The target is a pectinesterase family protein.

Target sequence: MRGSVDFVFGNATAVIDKSTLHMLPWPGGTILAPNTDYRKKYGILITHSSINSTALSRTMYFGRPWHNSPEAHPQAVIRETLVSGAVDASQPWTNMTPDYPRSWARFKEYKNTGGGAGFGANAPKLTDAEAADFTAAKYLAGSDGWNPTKDNALGSID

Starting minibinder sequence: MTIKEALEKAGATDVSVKYHKEDKNRIAISFKDNGKQYNIYIKDEDGNPLFHKLEKDPIDLSGDQ

A model of the two together, with the target as the first chain:
């Protein structure tokens, strides 16, 4: 999965698991632009993955909040993922517009590694307690406990 | 255009798209792109899409087109 600007976007609840996301070099580039409905706890999760790039250090971002409807209050978590230093670790999320800044969105990290793993006040983190609620299993379960990530081959889900 | 056809057009290989037997809004997608593995799971109880944009043309990963 590769792209340069907002290349994973939408309101679906989705998990990207054990994947390699490649950021094509583009200054100010982003992976995610979710428009998650404010009524949904879960938007986009990237988990146990790798984010790589050949871009210059600190030139790219995890994402920005897409506000295309009154209901949009974007949510995303990137957790337990190896992150290239191409991501600006001091501010890994960016604004969509002045009216829809990164701080308005529901964006968090948890236990990321690598040169782009967020630090400081501009890189909000889940607490350990919160992280128990923002797992692939919790994103996908719904009312029936659907847990397809236990079999990352996809062919065993029946 | 199906999800598989759209991904293959964008250059993905080894594309597998599987729907939950009882709920067609739950989708498990795997593919390779440039030799790298991708695993994407979508649970869209409200019928909302997830798009993957490769350069200029978005791909709707949440259902056949």
């Amino acid at each position: 999965m590769r792209g340069s600007v907002d290349f994973v976007f939408g309101n679906a609840t989705a998990v990207i698991d054990k994947s390699t996301l490649h950021m094509l070099p583009w200054p100010g580039g982003t992976i995610l632009a979710p428009n998650t409905d404010y009524r949904k706890k879960y938007g986009i999760l990237i988990t146990h993955s790798s984010i790589n790039s050949t871009a210059l250090s600190r030139t790219m971002y995890f994402g920005r909040p897409w506000h295309n409807s009154p209901e949009a209050h974007p949510q995303a978590v990137i957790r337990e993922t190896l992150v290239s230093g191409a991501v600006d670790a001091s501010q890994p999320w960016t604004n969509m517009t002045p009216d829809y800044p990164r701080s308005w969105a529901r964006f968090k990290e948890y236990k990321n590694t690598g040169g782009g793993a967020g630090f400081g006040a501009n890189a909000p983190k889940l607490t350990d307690a919160e992280a128990a609620d923002f797992t692939a299993a919790k994103y996908l379960a719904g009312s029936d406990g659907w847990n397809p990530t236990k079999d990352n081959a996809l062919g065993s889900i029946d | 255009m199906t999800i598989k056809e759209a991904l293959e057009k964008a250059g993905a290989t080894d594309v597998s798209v599987k729907y939950h037997k009882e709920d067609k809004n739950r989708i498990a997608i795997s593919f390779k792109d440039n030799g790298k593995q991708y695993n994407i799971y979508i649970k869209d109880e409200d019928g909302n899409p997830l798009f993957h944009k490769l350069e200029k043309d978005p791909i709707d990963l949440s259902g056949d087109q």

Every structure and every effect on binding described here is a computational prediction, not a measurement.

## Trial 1: K18->Y, D33->Y

Binder K18 has no steady partner, while binder D33 forms a salt bridge with target R2. Do K18->Y and D33->Y affect binding?

They seem to: predicted binding weakens. The tyrosines rest against target L154 and M1, respectively, which probably fails to repay the lost charge pair.

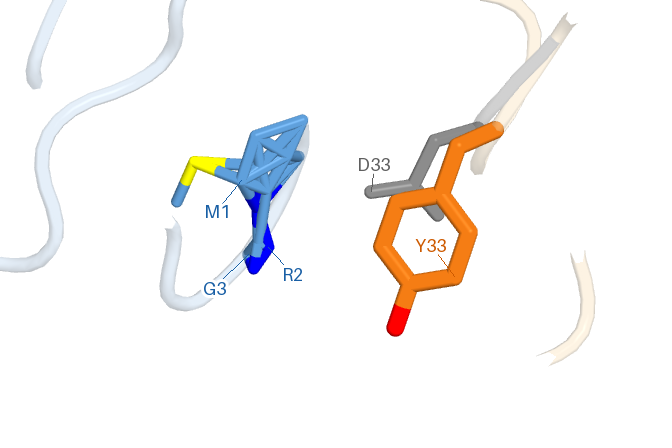
D33->Y near target M1, R2 and G3, with the old side chain gray, the new one orange and target residues blue. Throughout, dashed lines are the polar contacts of just the one model drawn; the description keeps to bonds found in a majority of the models.

## Trial 2: R26->V, N39->D, Y41->M

Binder R26 pairs with target D144, binder N39 hydrogen-bonds to target D17, K18 and S19, and binder Y41 touches target V15, D17, L140, P148 and T149. Do R26->V, N39->D and Y41->M bring a gain in affinity?

No, predicted affinity falls sharply. No reliable bound arrangement emerges, so contacts cannot explain why. Removing a salt bridge while placing an acid near target D17 may contribute.

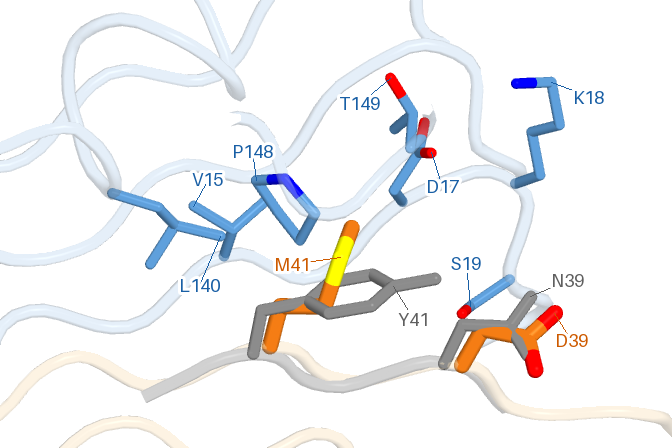
Y41->M and N39->D among target V15, D17, K18, S19 and L140.

## Trial 3: K36->F

K36, on the binder's third strand, lies against target T20. Is K36->F expected to increase affinity?

Yes, an increase is expected, and this design becomes the parent for further mutations. The ring touches target T20 and H22, while binder Y38 trades target M1 for L21 and H22. An uncharged side chain may suit this spot better than lysine.

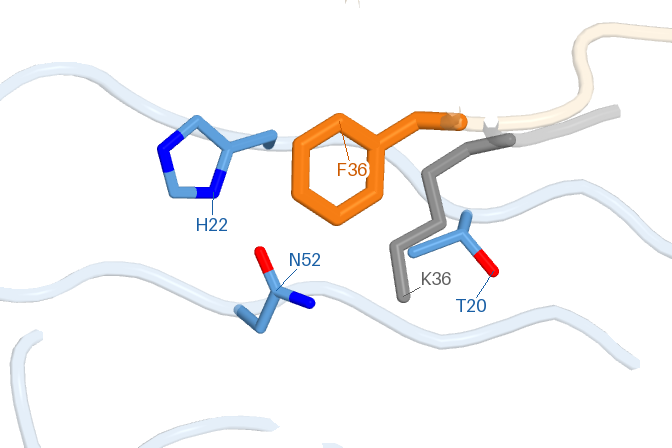
K36->F beside target T20, H22 and N52.

## Trial 4: Y41->L, E55->T

Binder Y41 covers the patch around target L140, and binder E55 grazes target M1 and R2. Would Y41->L and E55->T make binding worse or better?

Worse, by prediction. Leucine keeps target L140, P148 and T149 but loses packing against V15 and D17, while the threonine only brushes target R2. Leucine may cover the patch less fully.

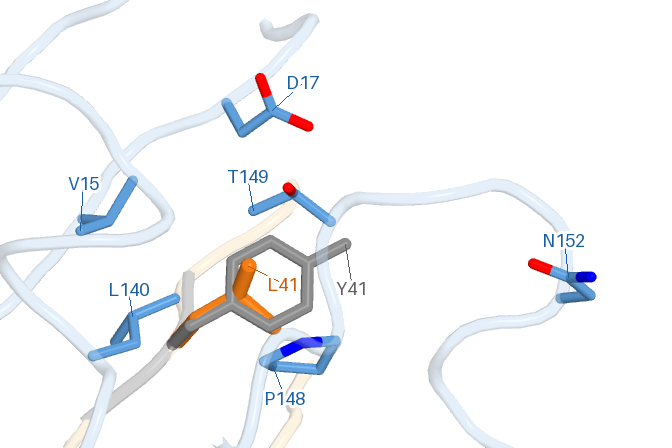
Y41->L with target V15, D17, L140, P148 and T149.

## Trial 5: Y38->I, Y41->I, H52->T

Binder Y38 contacts target T20, L21 and H22, binder Y41 occupies the same patch, and binder H52 meets target F7 and F9. Do Y38->I, Y41->I and H52->T alter binding?

Apparently so: modelled binding improves greatly, and all three carry forward. Binder I38 touches target F7 and L21, and binder T52 hydrogen-bonds to the backbone of target F7. Binder I41 gives up target D17 but adds W146 and L154. Isoleucine plausibly fits these nonpolar surfaces better, though no single mutation can claim the gain.

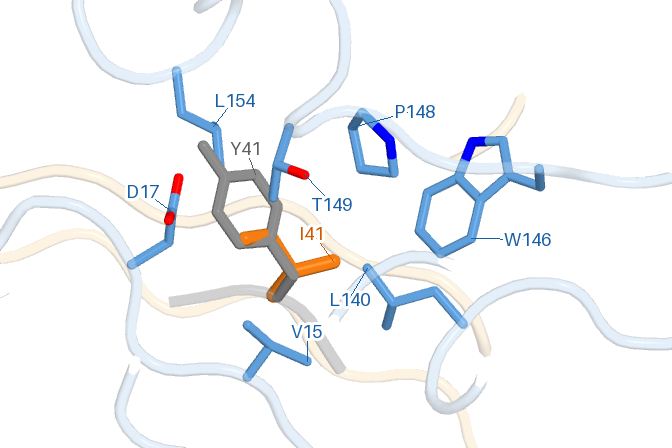
Y41->I amid target V15, L140, W146, P148 and L154.

## Trial 6: I41->Y, F51->I

Binder I41 reaches target W146 and L154, while F51, on the binder's fourth strand, leans on target F9. Are I41->Y and F51->I a gain-of-affinity pair?

No, they reduce predicted affinity. The isoleucine retains target F9, but the tyrosine loses target W146 and L154. This supports a preference for isoleucine at binder position 41, without isolating it.

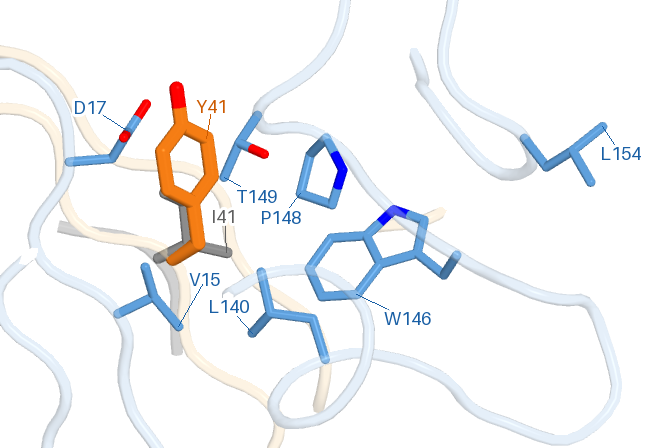
I41->Y with target D17, L140, W146 and L154.

## Trial 7: F36->S

Binder F36 spans target T20 and H22. Should F36->S be expected to raise affinity?

No, little change is expected, and the parent keeps F36. Serine holds target T20 but loses H22. That ring contact thus looks dispensable here, and the gain in trial 3 may have come from removing lysine.

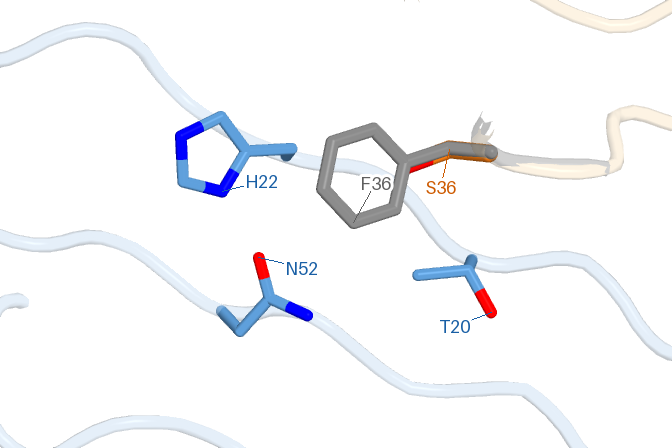
F36->S near target T20, H22 and N52.

## Trial 8: D33->R, Q37->Y, L50->Q

Binder D33 pairs with target R2, binder Q37 shares a backbone hydrogen bond with target T20, and binder L50 nestles among target V8, A12, A14 and I44. Would D33->R, Q37->Y and L50->Q help or hurt?

They hurt predicted binding badly, and the binder shifts. The tyrosine preserves the backbone bond, but the arginine finds no steady partner and the glutamine touches only target G10. Charge reversal and lost hydrophobic packing are both plausible causes.

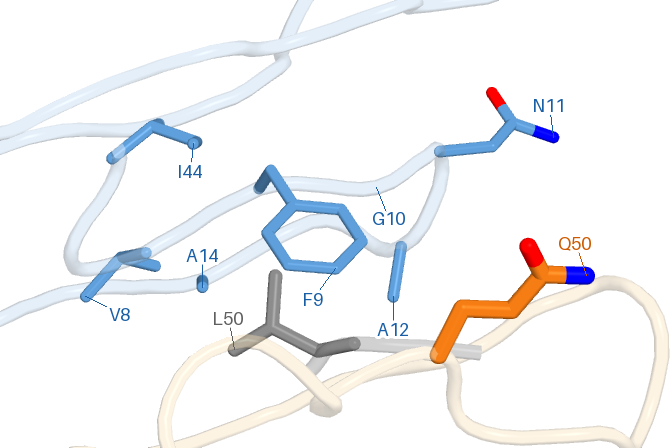
L50->Q among target V8, G10, A12, A14 and I44.

## Trial 9: N39->I, K53->Y, L54->W

The side chain of binder N39 hydrogen-bonds to the backbone of target D17 and K18. In a binder loop, K53 contacts target V5, F7 and F9, and neighboring L54 touches target F7. Do N39->I, K53->Y and L54->W affect binding?

They seem to: computed binding weakens. Isoleucine keeps only the bonds made by its backbone, tyrosine retains just target F9, and tryptophan skims target R2. The missing hydrogen bonds probably contribute.

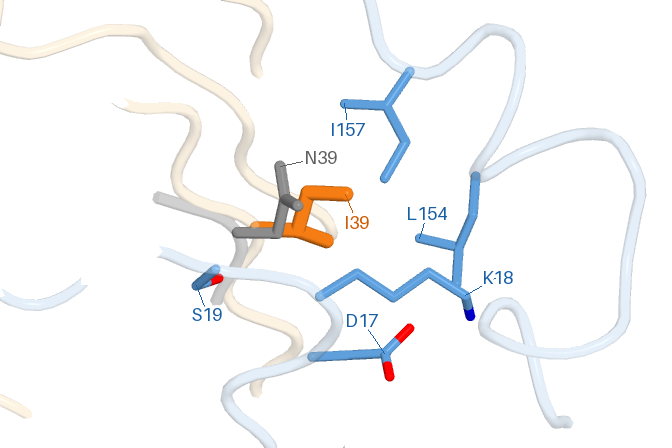
N39->I beside target D17, K18, S19 and L154.

## Trial 10: F36->D, F51->L

Binder F36 touches target T20 and H22, and binder F51 touches target F9. Are F36->D and F51->L together a gain in affinity?

No, modelled affinity drops. The leucine keeps target F9, but the aspartate loses target H22, and binder I38 leaves target F7 and L21. Since serine is tolerated at binder position 36, charge is a likelier cost there than size.

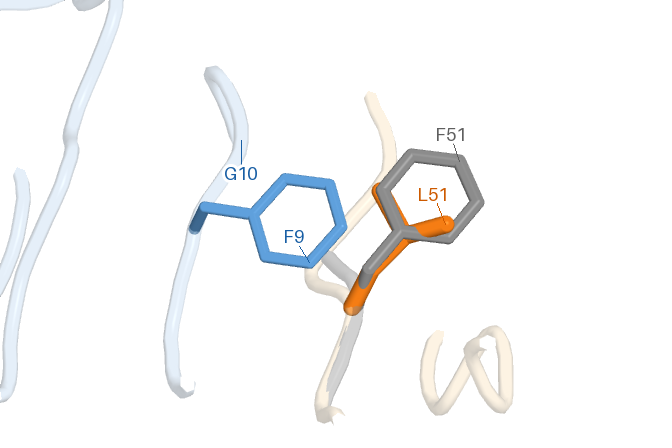
F51->L next to target F9 and G10.

## Trial 11: K43->A, F51->W

Binder loop residue K43 bonds to target T13 through the backbone and touches target L140 and W146, while binder F51 rests on target F9. Are K43->A and F51->W expected to increase affinity?

Yes, an increase is expected, and both join the parent. Alanine preserves the lysine's contacts, suggesting that the long chain is unnecessary. Tryptophan keeps target F9 and adds G10 and W66, so its broader ring may help, although neither mutation is tested alone.

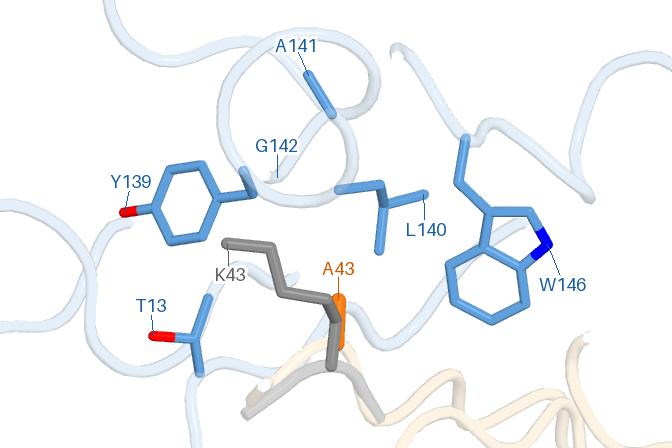
K43->A with target T13, L140 and W146.

## Trial 12: F36->E, T52->N

Binder F36 sits against target T20 and H22, and binder T52 hydrogen-bonds to the backbone of target F7. Would F36->E and T52->N make binding worse or better?

Worse, as modelled. Asparagine keeps the bond and adds target M1, while glutamate touches only target T20. An acid at binder position 36 again looks unfavorable, though again it comes with another mutation.

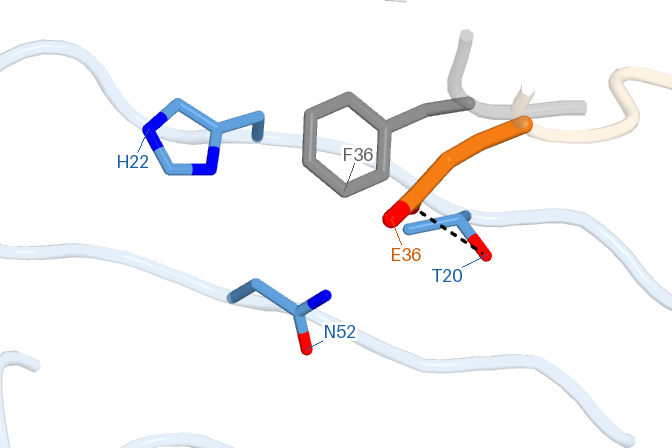
F36->E alongside target T20, H22 and N52.

## Trial 13: S16->A

S16, on the binder's first strand, makes no lasting contact with the target. Does S16->A affect binding?

It doesn't appear to in the prediction, so the parent stands. Alanine also lacks a partner, and despite some rearranged contacts elsewhere, this position probably lies outside the working interface.

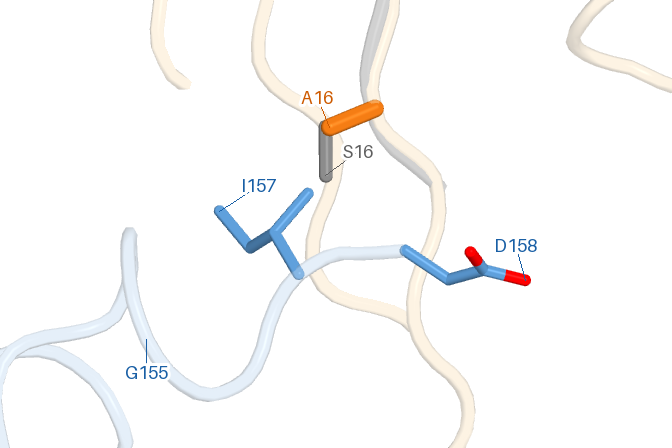
S16->A with target G155, I157 and D158.

## Trial 14: R26->Y, I27->T, I40->K

Binder R26 forms a salt bridge with target D144 and lies against target W146. Binder I27 grazes that tryptophan, and binder I40 brushes target V8, V15 and I16. Do R26->Y, I27->T and I40->K bring a gain in affinity?

No, predicted affinity falls steeply. Tyrosine keeps target W146 without the salt bridge, threonine has no steady contact, and lysine puts a charge near nonpolar target V15 and I16. Either change in charge could be costly.

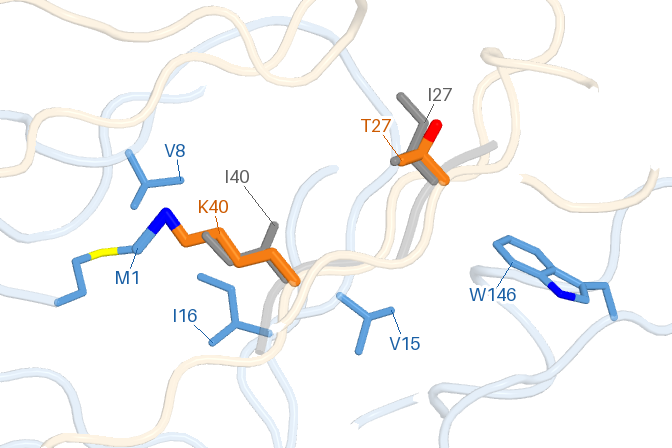
I40->K and I27->T near target V8, V15, I16 and W146.

## Trial 15: I41->R, E45->D, L54->I

Binder I41 touches target L140, W146, P148 and L154, binder E45 meets target G142 and S143, and binder L54 contacts target R2 and F7. Should I41->R, E45->D and L54->I raise affinity?

No, a large decrease is expected. The binder moves, arginine loses target W146 and L154, aspartate has no steady partner, and isoleucine only skims target M1. A charge on a hydrophobic patch and an acid with shorter reach are likely liabilities.

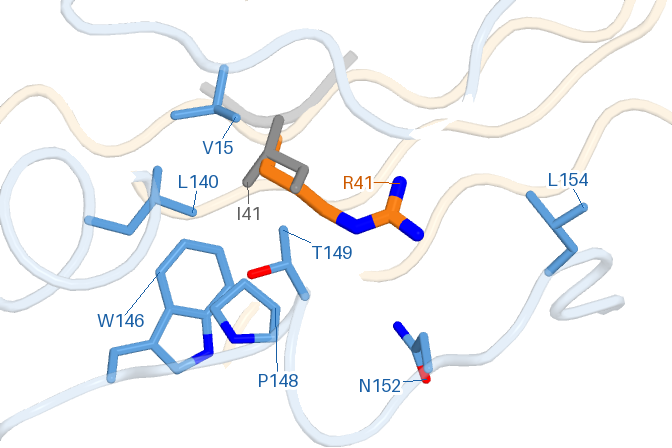
I41->R among target V15, L140, W146, P148 and L154.

## Trial 16: S30->T, Q37->E

Binder S30 hydrogen-bonds to the backbone of target L154, and binder Q37 pairs backbones with target T20. Would S30->T and Q37->E make binding worse or better?

Neither, by prediction, and the parent is retained. Threonine loses the serine's bond, which suggests that it matters little. Glutamate keeps the backbone pairing, which needs no particular side chain.

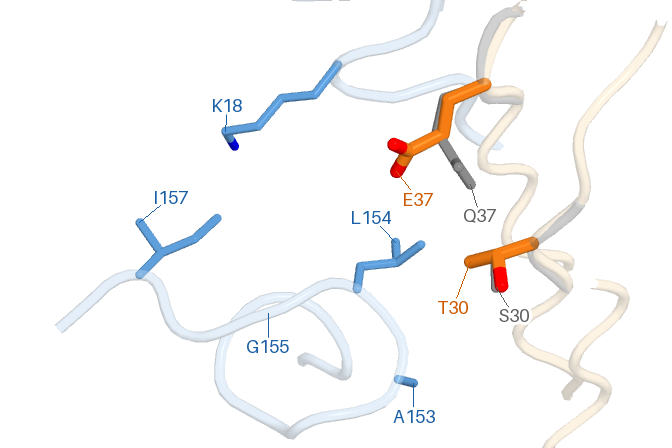
Q37->E and S30->T beside target K18, A153 and L154.

## Trial 17: I42->F, L54->I, E55->F

Binder I42 lightly touches target A12, T13, A14 and W146, binder L54 contacts target R2 and F7, and binder E55 has no steady partner. Do I42->F, L54->I and E55->F change binding?

They seem to: predicted binding weakens greatly. Binder F42 presses on target A12 and A14, binder I54 merely grazes target F7 and F9, and binder F55 remains unpartnered. The binder shifts, and its D33 loses the salt bridge to target R2. The bulkier F42 may displace the strand, or the altered loop may lose its hold.

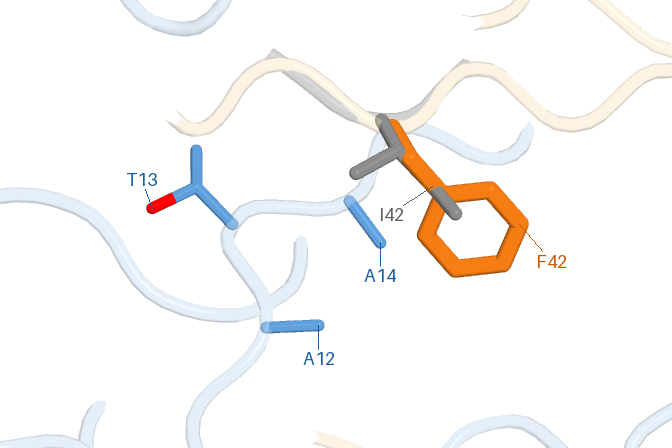
I42->F against target A12, T13 and A14.

## What the target asks of a binder

The best design comes from trial 11 and is predicted to bind far better than the start. It carries K36->F, Y38->I, Y41->I, K43->A, F51->W and H52->T.

Final sequence: MTIKEALEKAGATDVSVKYHKEDKNRIAISFKDNGFQINIIIADEDGNPLWTKLEKDPIDLSGDQ

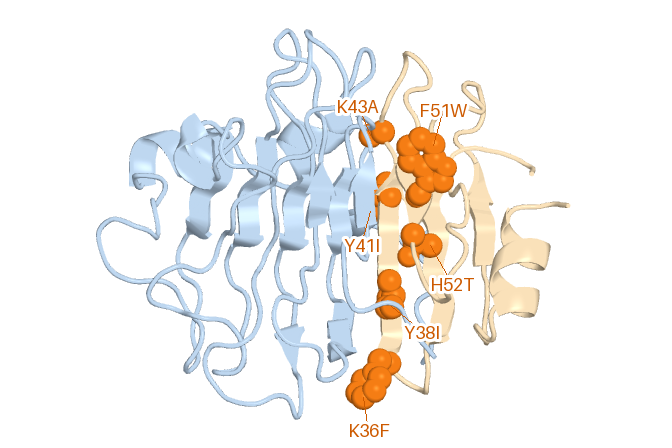
The whole final complex, with the target pale blue, the binder pale orange and side chains that differ from the start as orange spheres.

The predictions favor a binder whose third and fourth strands form backbone hydrogen bonds with the target, supported by well-fitted nonpolar side chains. These are isoleucine at binder position 41 for target L140, W146, P148 and L154, isoleucine at 38 for target L21, leucine at 50 for target V8 and A14, tryptophan at 51 for target F9 and W66, and leucine at 54 for target F7. Alanine suffices at 43.

They also favor keeping the salt bridges from binder R26 and D33 to target D144 and R2, and the hydrogen bonds of binder N39 and E45. They disfavor charge at binder positions 36, 40 and 41, and a polar residue at 50. Because most mutations come in groups, these preferences for single positions remain inferences.